Side-chain replacements in a nanobody against a virulence factor domain-containing protein

A tryptophan on one strand of the target, a virulence factor domain-containing protein, is the landmark of this site. Nearby helices offer acidic and hydrophobic side chains, while a loop and the adjoining strands offer basic ones. The binder is a 122-residue nanobody (VHH). Nothing here is measured: both the structures and the effects on binding are computed.

Target sequence: MAEITVVYWRDIPAQVIVGKGRRGSKAVLPERFEQAIDRCAMKIGAKDSDAYLSEWRKVPSGTAEGDPDAVAKETAERLDSEHGPDVIRVLIANDGWAKSA

Starting nanobody: DVQLVESGGGLVQAGGSLRLSCAASGFTGLLVAMYWGRQAPGKGREWVSGIRKATGATAYASSVKGRFTISRDNAKNTLYLQMNNLKPEDTALYYCARFIIDLDELGGIFYWGQGTQVTVSS

The two are predicted to dock like this:
């Protein structure tokens, strides 16, 4: 059983980690996720500031059996499929948040 | 392990041009932005220009705006600075820098190159 962690900026995913620490298996999401994060950070003026850095977070996302590299890749593919262009557009419009008040 | 290697400096007459390059290797983590800075003899370091890796958005110090152009080639992991209409006051050691997010520790890290000398004669 290996722990799955997803790294987000606000509610935009960026990376999947399976296992612990720097030796964990990792998968990055497609570039459009990085671009969405960057657009949001520039829009709110938090590009290089502590405010920008404070929005990065690790989210425990369950556990899985099997090859950690395969689990990381499969998790990244699932996140990719869940965040189509329309979902990303809404996240950008909502400053990186999945749900507005 | 990580390397930032600047090149393209040299001696040039005022009004001339140079193109600086910065080749990067060995980096992990999330590259956020790349920069050029400079340090003239006897002075502190001065920010010159920056470019955001993902979007390509650029910014310039007022002293170089309109004369210098920052660009990057993400596939070659290389940053450029085209410097036109050079002035003696542009004489400095020019260095590149990277801002990287270590996604394991969720911390920001600046890395700096050793620099390439640009000398502008009057």
């Amino acid at each position: 059983m290996a722990e799955i962690t997803v790294v987000y900026w606000r509610d935009i995913p960026a990376q999947v980690i399976v296992g612990k620490g720097r030796r964990g298996s990792k998968a990055v999401l497609p570039e459009r996720f990085e671009q969405a994060i960057d657009r949001c950070a520039m829009k709110i003026g938090a590009k290089d500031s502590d405010a920008y850095l404070s929005e990065w977070r690790k989210v425990p996302s369950g556990t899985a059996e099997g090859d950690p590299d395969a689990v990381a890749k499969e998790t990244a593919e699932r996140l990719d499929s869940e965040h189509g262009p329309d979902v990303i557009r809404v996240l950008i419009a909502n400053d990186g948040w999945a749900k507005s008040a | 392990d990580v390397q930032l290697v600047e090149s393209g400096g040299g001696l040039v007459q005022a009004g001339g041009s140079l193109r600086l390059s910065c080749a990067a290797s060995g980096f992990t983590g999330l590259l956020v932005a790349m920069y050029w800075g400079r340090q003239a003899p006897g002075k502190g370091r001065e920010w010159v220009s920056g470019i955001r890796k993902a979007t390509g958005a650029t910014a310039y110090a007022s002293s170089v705006k309109g004369r210098f152009t920052i660009s990057r080639d993400n596939a070659k992991n290389t940053l450029y600075l085209q410097m036109n209409n050079l002035k003696p006051e542009d004489t400095a050691l020019y260095y590149c820098a990277r801002f990287i997010i270590d996604l394991d520790e969720l911390g920001g890290i600046f890395y700096w190159g050793q620099g390439t000398q640009v000398t502008v004669s009057s």

Numbering runs sequentially along each chain and follows no antibody scheme. The tryptophan is target W56, which the starting nanobody meets with CDR1 and CDR3, while CDR2 lies along the helix carrying target E34, D38 and M42.

Trial 1 is R52E in CDR2, where the arginine forms a salt bridge with target D38 and lies against target M42 and K47. With R52E applied, predicted binding is greatly reduced. The variant has no reliable bound pose, but a carboxylate facing D38 would plausibly turn attraction into repulsion.

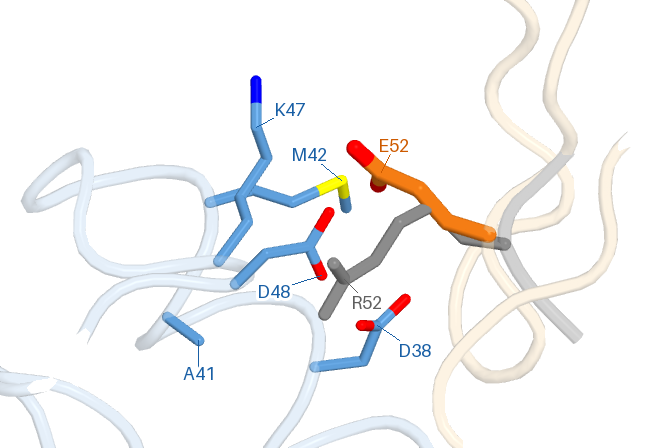
R52E is laid onto the earlier pose, with the old side chain in gray, the new one in orange, and target residues including D38, M42 and K47 in blue. The close-ups each come from a single predicted structure, whose polar contacts are dashed; the description keeps to bonds found in a majority of the models.

Trial 2 is L103S in CDR3, replacing a leucine that rests on target Q15 and W56. Compared with the starting design, it is predicted to reduce affinity sharply. No dependable complex emerges. Serine is probably too small and polar to cover the indole ring as leucine does.

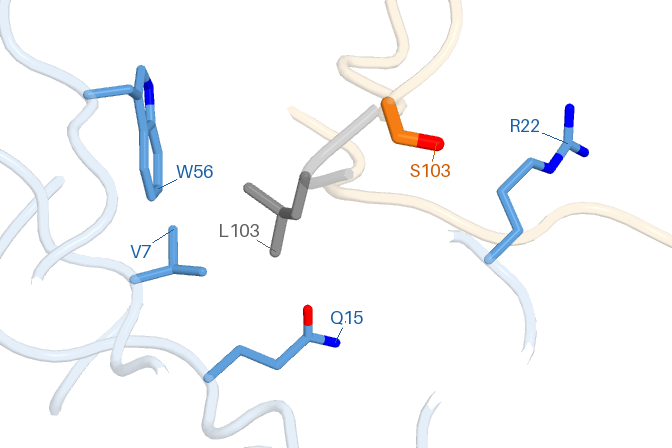
L103S is overlaid on the earlier pose beside target Q15 and W56.

Trial 3 is I101V in CDR3, where isoleucine only grazes target Y52, L53 and W56. In this variant, modelled recognition of the target is much improved. Valine settles against those same residues and binder V32 gains contact with Y52, although binder Y35 loses its hydrogen bond to target D48. Removing a methyl group may let the loop sit closer on this hydrophobic patch. I101V is carried forward.

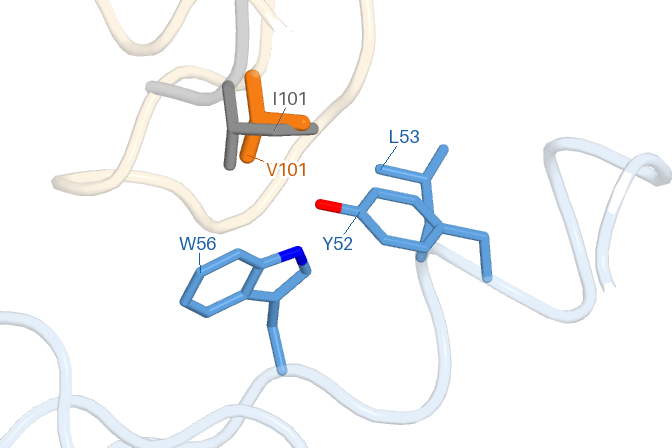
I101V is shown with target Y52, L53 and W56.

Trial 4 is R52Y, replacing the arginine that pairs with target D38 and leans on target M42. The predicted consequence is far weaker binding than in the best design so far. The nanobody cannot be placed with confidence. Tyrosine supplies bulk and a hydroxyl, but these apparently cannot stand in for a positive charge.

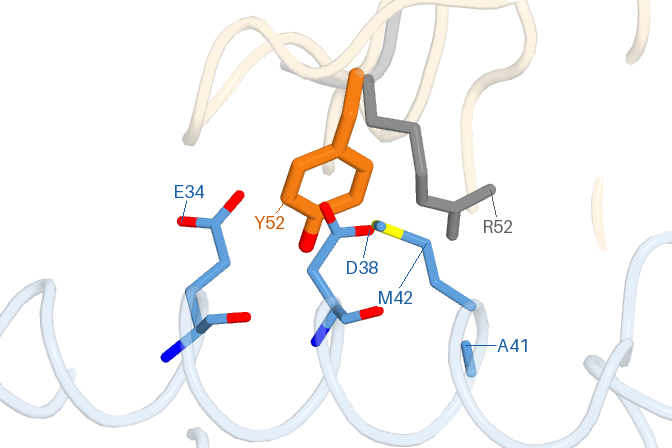
R52Y is overlaid on the earlier pose near target E34, D38 and M42.

Trial 5 is D102Y in CDR3, where the aspartate forms a salt bridge with target R22. Applied to the best design so far, it is computed to disfavor binding. Tyrosine finds no lasting partner, and binder R52 loses contact with target M42. New contacts from binder L103 to target V7 and binder F110 to target S49 seem not to repay the lost charge pair.

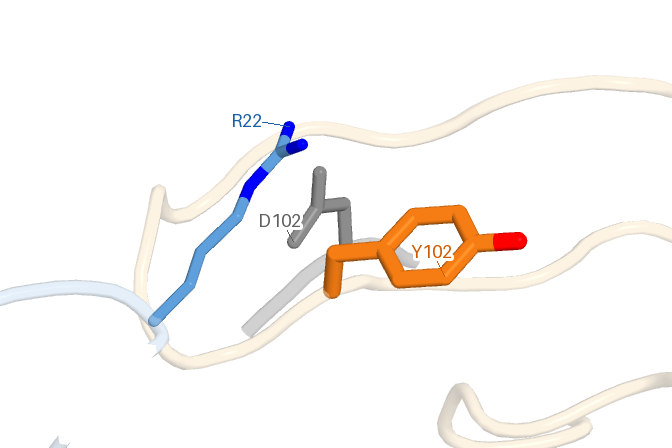
D102Y is shown with target R22.

Trial 6 is F110Y, at a CDR3 position with no persistent target contact. With F110Y applied, binding is expected to be enhanced. The tyrosine has no persistent contact in this comparison either, so the contacts do not explain the gain. F110Y is kept alongside I101V.

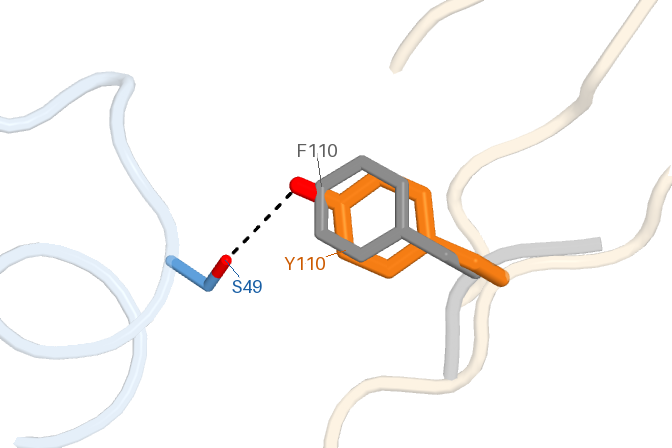
F110Y is shown with target S49.

Trial 7 is T55S in CDR2, where threonine hydrogen-bonds to target D38 and fits against both D38 and M42. Compared with the best design so far, it is predicted to reduce affinity. Serine keeps a hydrogen bond to D38 but loses the packing and the backbone hydrogen bond, suggesting that threonine's methyl group helps seat the loop on the helix.

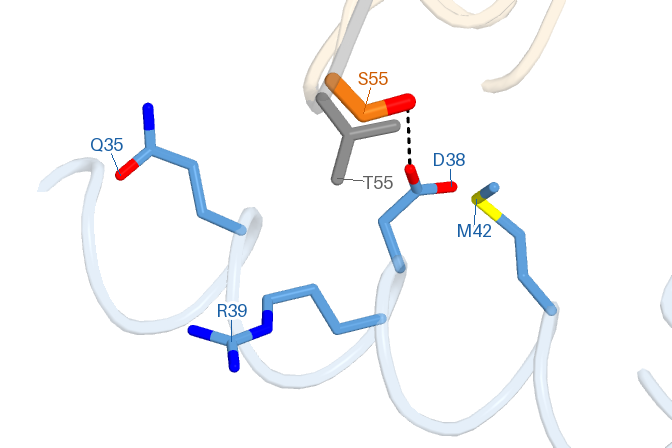
T55S is shown with target Q35, D38, R39 and M42.

Trial 8 is K53R in CDR2, where lysine forms a salt bridge with target E34. In this variant, predicted recognition is about equal to that of the best design so far. Arginine reaches target E31 as well as E34, while binder V101 loses contact with target Y52. An added surface salt bridge may be worth little when water competes for the charges. K53 stays.

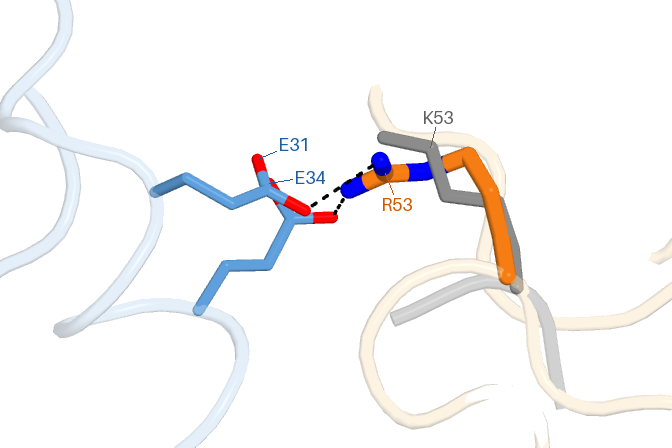
K53R is shown with target E31 and E34.

Trial 9 is V32W in CDR1, where valine lightly brushes target Y52. The computed consequence is severely weakened binding. No trustworthy pose results, and the likely reason is that the indole needs more room than the interface allows.

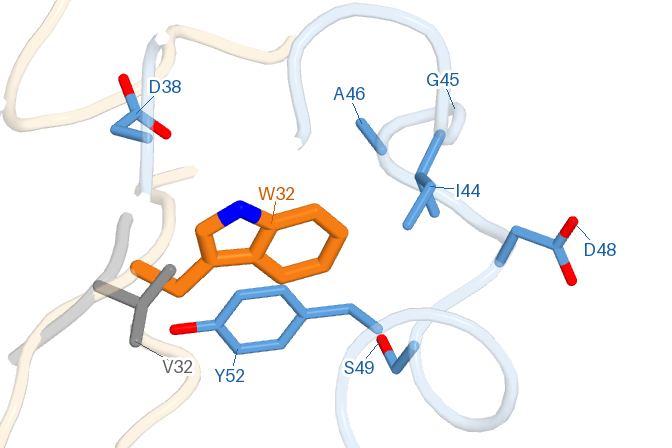
V32W is shown among target residues including D38, D48, S49 and Y52.

Trial 10 is L30I in CDR1, where leucine lies against target E34 and W56. Applied to the best design so far, it is predicted to disfavor binding strongly. Isoleucine keeps W56 but loses E34. In CDR3, binder V101, L103 and D104 lose their packing against target Y52, W56 and R22 respectively, though L103 gains a backbone hydrogen bond to target K58. Branching closer to the backbone may disturb how both loops fit around the tryptophan.

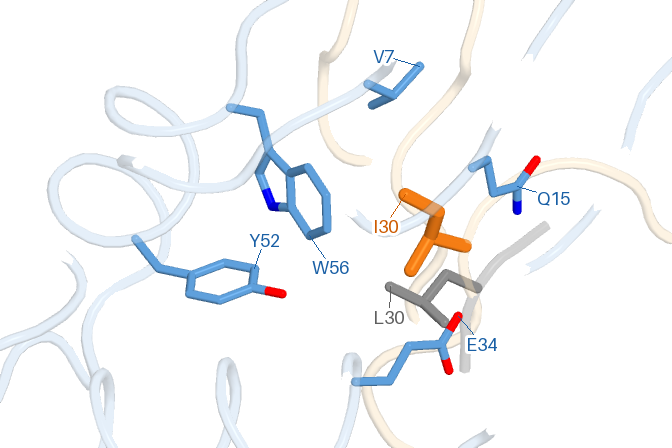
L30I is shown with target residues including E34, Y52 and W56.

Trial 11 is G108L in CDR3, where glycine just reaches target L53. With G108L applied, modelled binding is greatly reduced. Leucine touches target S49, but binder F99 comes away from target Y52 and L53. The new side chain probably wedges the loop off that patch.

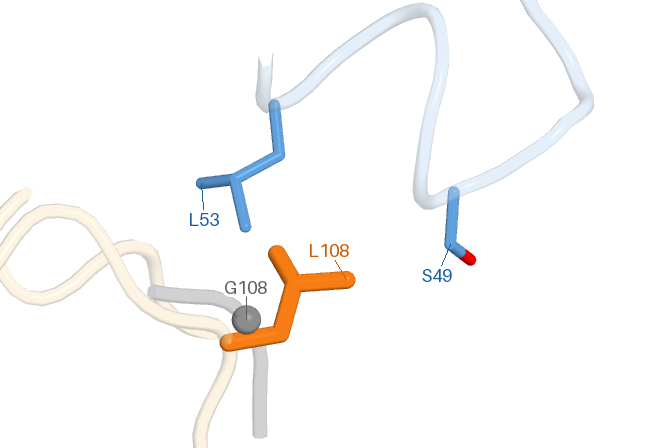
G108L is shown with target S49 and L53.

Trial 12 is D102L, replacing the aspartate paired with target R22. Compared with the best design so far, it is predicted to lower affinity. Leucine makes no stable contact, binder D104 loses its own salt bridge to R22, and binder V101 leaves target Y52. Together with the tyrosine result, this points to negative charge as the useful feature here.

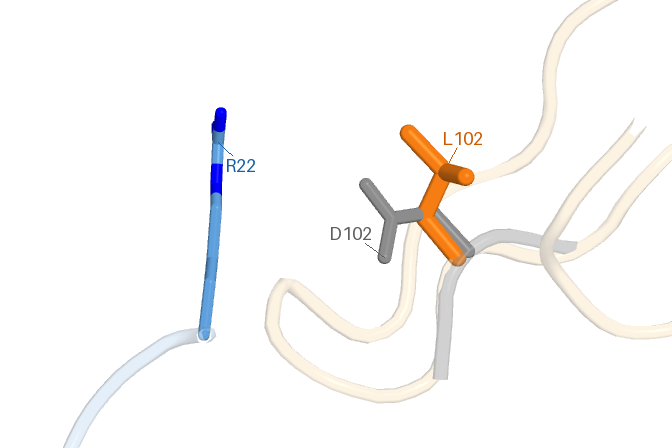
D102L is shown with target R22.

Trial 13 is R52F, at the arginine that bridges to target D38 and touches target M42 and K47. In this variant, computed recognition is far poorer than in the best design so far. Phenylalanine sits against target D38, M42 and A46 without a salt bridge, while binder T55 loses M42 and binder V101 loses target Y52. Filling the space appears insufficient without a charged partner for D38.

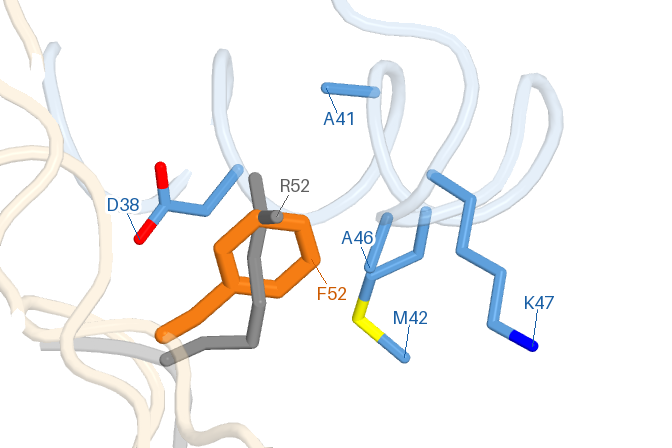
R52F is shown with target residues including D38, M42, A46 and K47.

Trial 14 is G107T in CDR3, where glycine makes only glancing contact with target L53. The predicted consequence is strengthened binding. Threonine touches L53 just as lightly and binder V101 loses target Y52, so the contacts offer no explanation. One possibility is that threonine restricts a flexible loop in a useful shape. G107T joins the retained replacements.

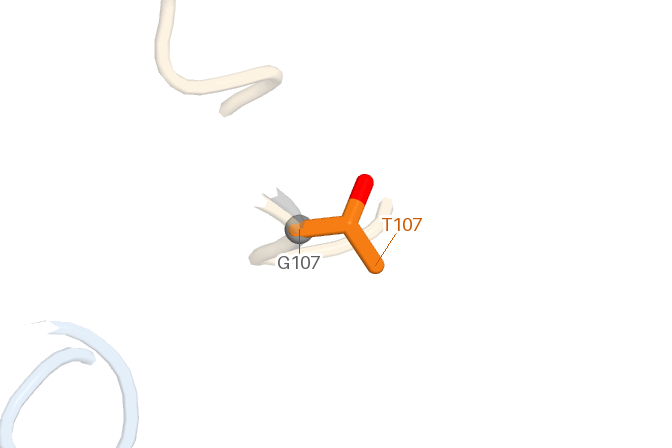
G107T is shown with no target residue near enough to be drawn.

Trial 15 is G108M, at the neighboring glycine that also skims target L53. Applied to the best design so far, it is expected to disfavor binding heavily. Methionine and binder V101 gain contact with L53, and binder V32 with target Y52. However, binder F99 loses L53, V101 loses target W56, and binder A54 loses its backbone hydrogen bond to target Q35. As with leucine, added bulk seems to displace existing packing.

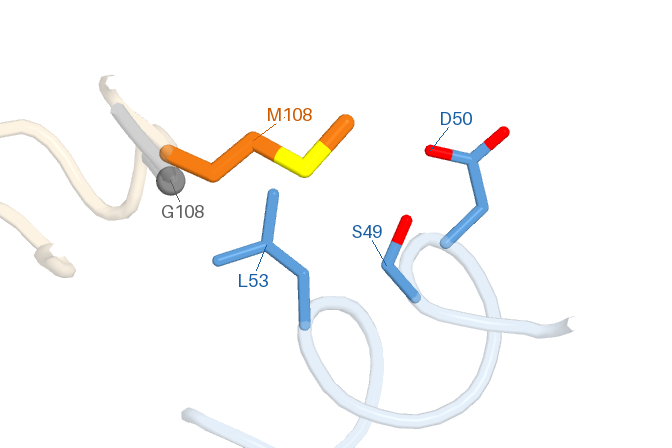
G108M is shown with target S49, D50 and L53.

Trial 16 is T55F, replacing the threonine that hydrogen-bonds to target D38 and touches target M42. With T55F applied, predicted binding is reduced. The ring lies on target Q35 and R39 instead. Binder R52 loses packing against D38, and binder A54 loses target E34 and its hydrogen bond to Q35, although binder V101 regains target Y52. A large side chain without a hydroxyl probably unsettles CDR2.

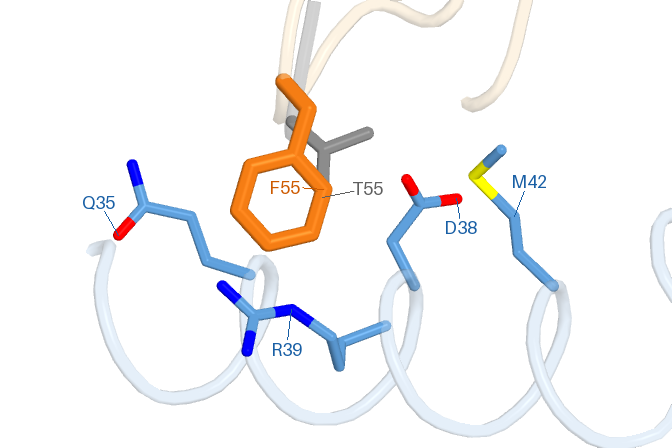
T55F is shown with target Q35, D38, R39 and M42.

Trial 17 is E105R in CDR3, where glutamate forms a salt bridge with target R22. Compared with the best design so far, it is predicted to reduce affinity. The new arginine puts positive charge close to R22, and binder D104 loses its bridge to that residue. Repulsion is the likely cause.

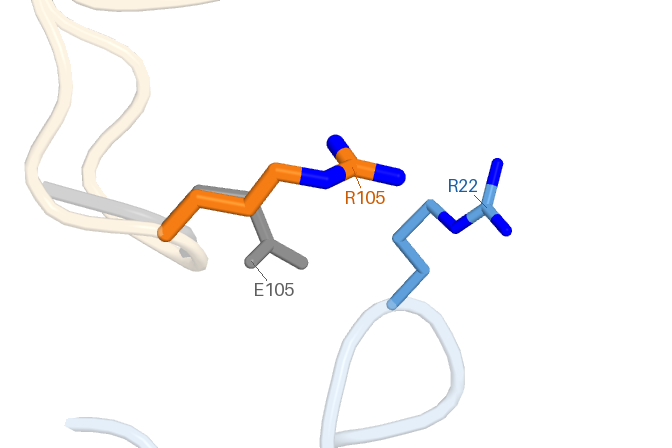
E105R is shown with target R22.

Trial 18 is V101R, replacing the valine that rests on target W56. In this variant, modelled recognition is far poorer than in the best design so far. No convincing bound arrangement is found. Since even isoleucine fares worse than valine here, a long, charged side chain is probably hard both to fit and to bury.

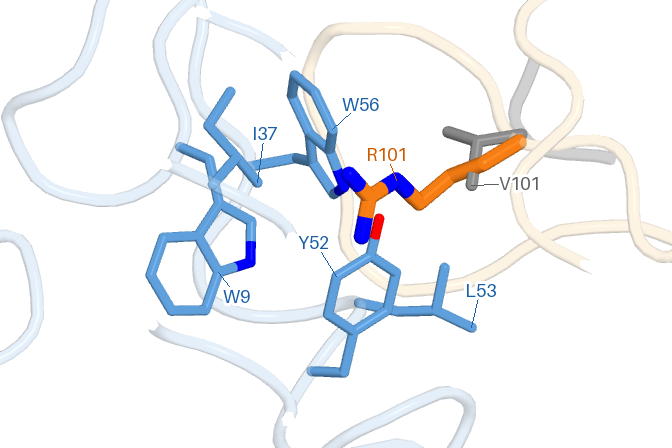
V101R is overlaid on the earlier pose near target residues including Y52, L53 and W56.

The best design overall is I101V/G107T/F110Y, which is predicted to bind far better than the start.

Final nanobody: DVQLVESGGGLVQAGGSLRLSCAASGFTGLLVAMYWGRQAPGKGREWVSGIRKATGATAYASSVKGRFTISRDNAKNTLYLQMNNLKPEDTALYYCARFIVDLDELTGIYYWGQGTQVTVSS

Its interface is modelled with confidence. In this complex, binder Y35 and Y110 both hydrogen-bond to target D48. That suggests a role for the hydroxyl added by F110Y, although the bond is not evident in that replacement's own trial.

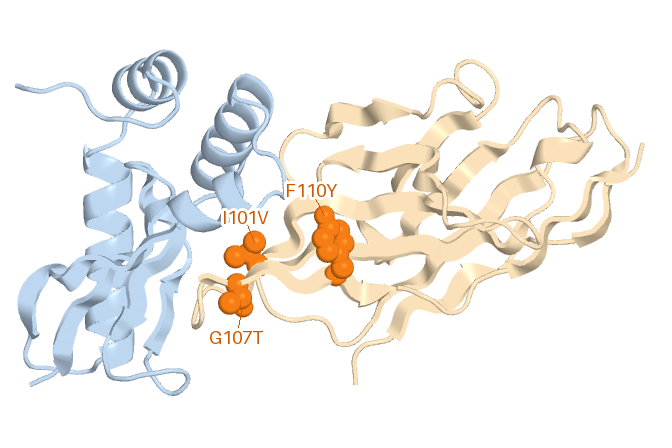
The whole final complex is shown with the target in pale blue, the binder in pale orange, and the side chains that differ from the start as orange spheres.

On the target's D38 helix, the predictions favor arginine at binder position 52 for the salt bridge, and threonine at 55 for its hydroxyl and compact packing. Lysine and arginine serve about equally at 53. Around target W56, they favor closely fitted aliphatic side chains: leucine at binder positions 30 and 103, and valine at 101. Facing target R22, they favor acidic residues at binder positions 102 and 105, on either side of D104. They also prefer threonine at 107 and tyrosine at 110, for less certain reasons.

The predictions argue against acidic or aromatic residues at binder position 52, loss of negative charge near target R22, serine or arginine in place of L103 or V101 respectively, and bulky side chains at 32, 55 or 108. Shape deserves particular care around the target's tryptophan, where even a swap among leucine, isoleucine and valine can change predicted binding greatly.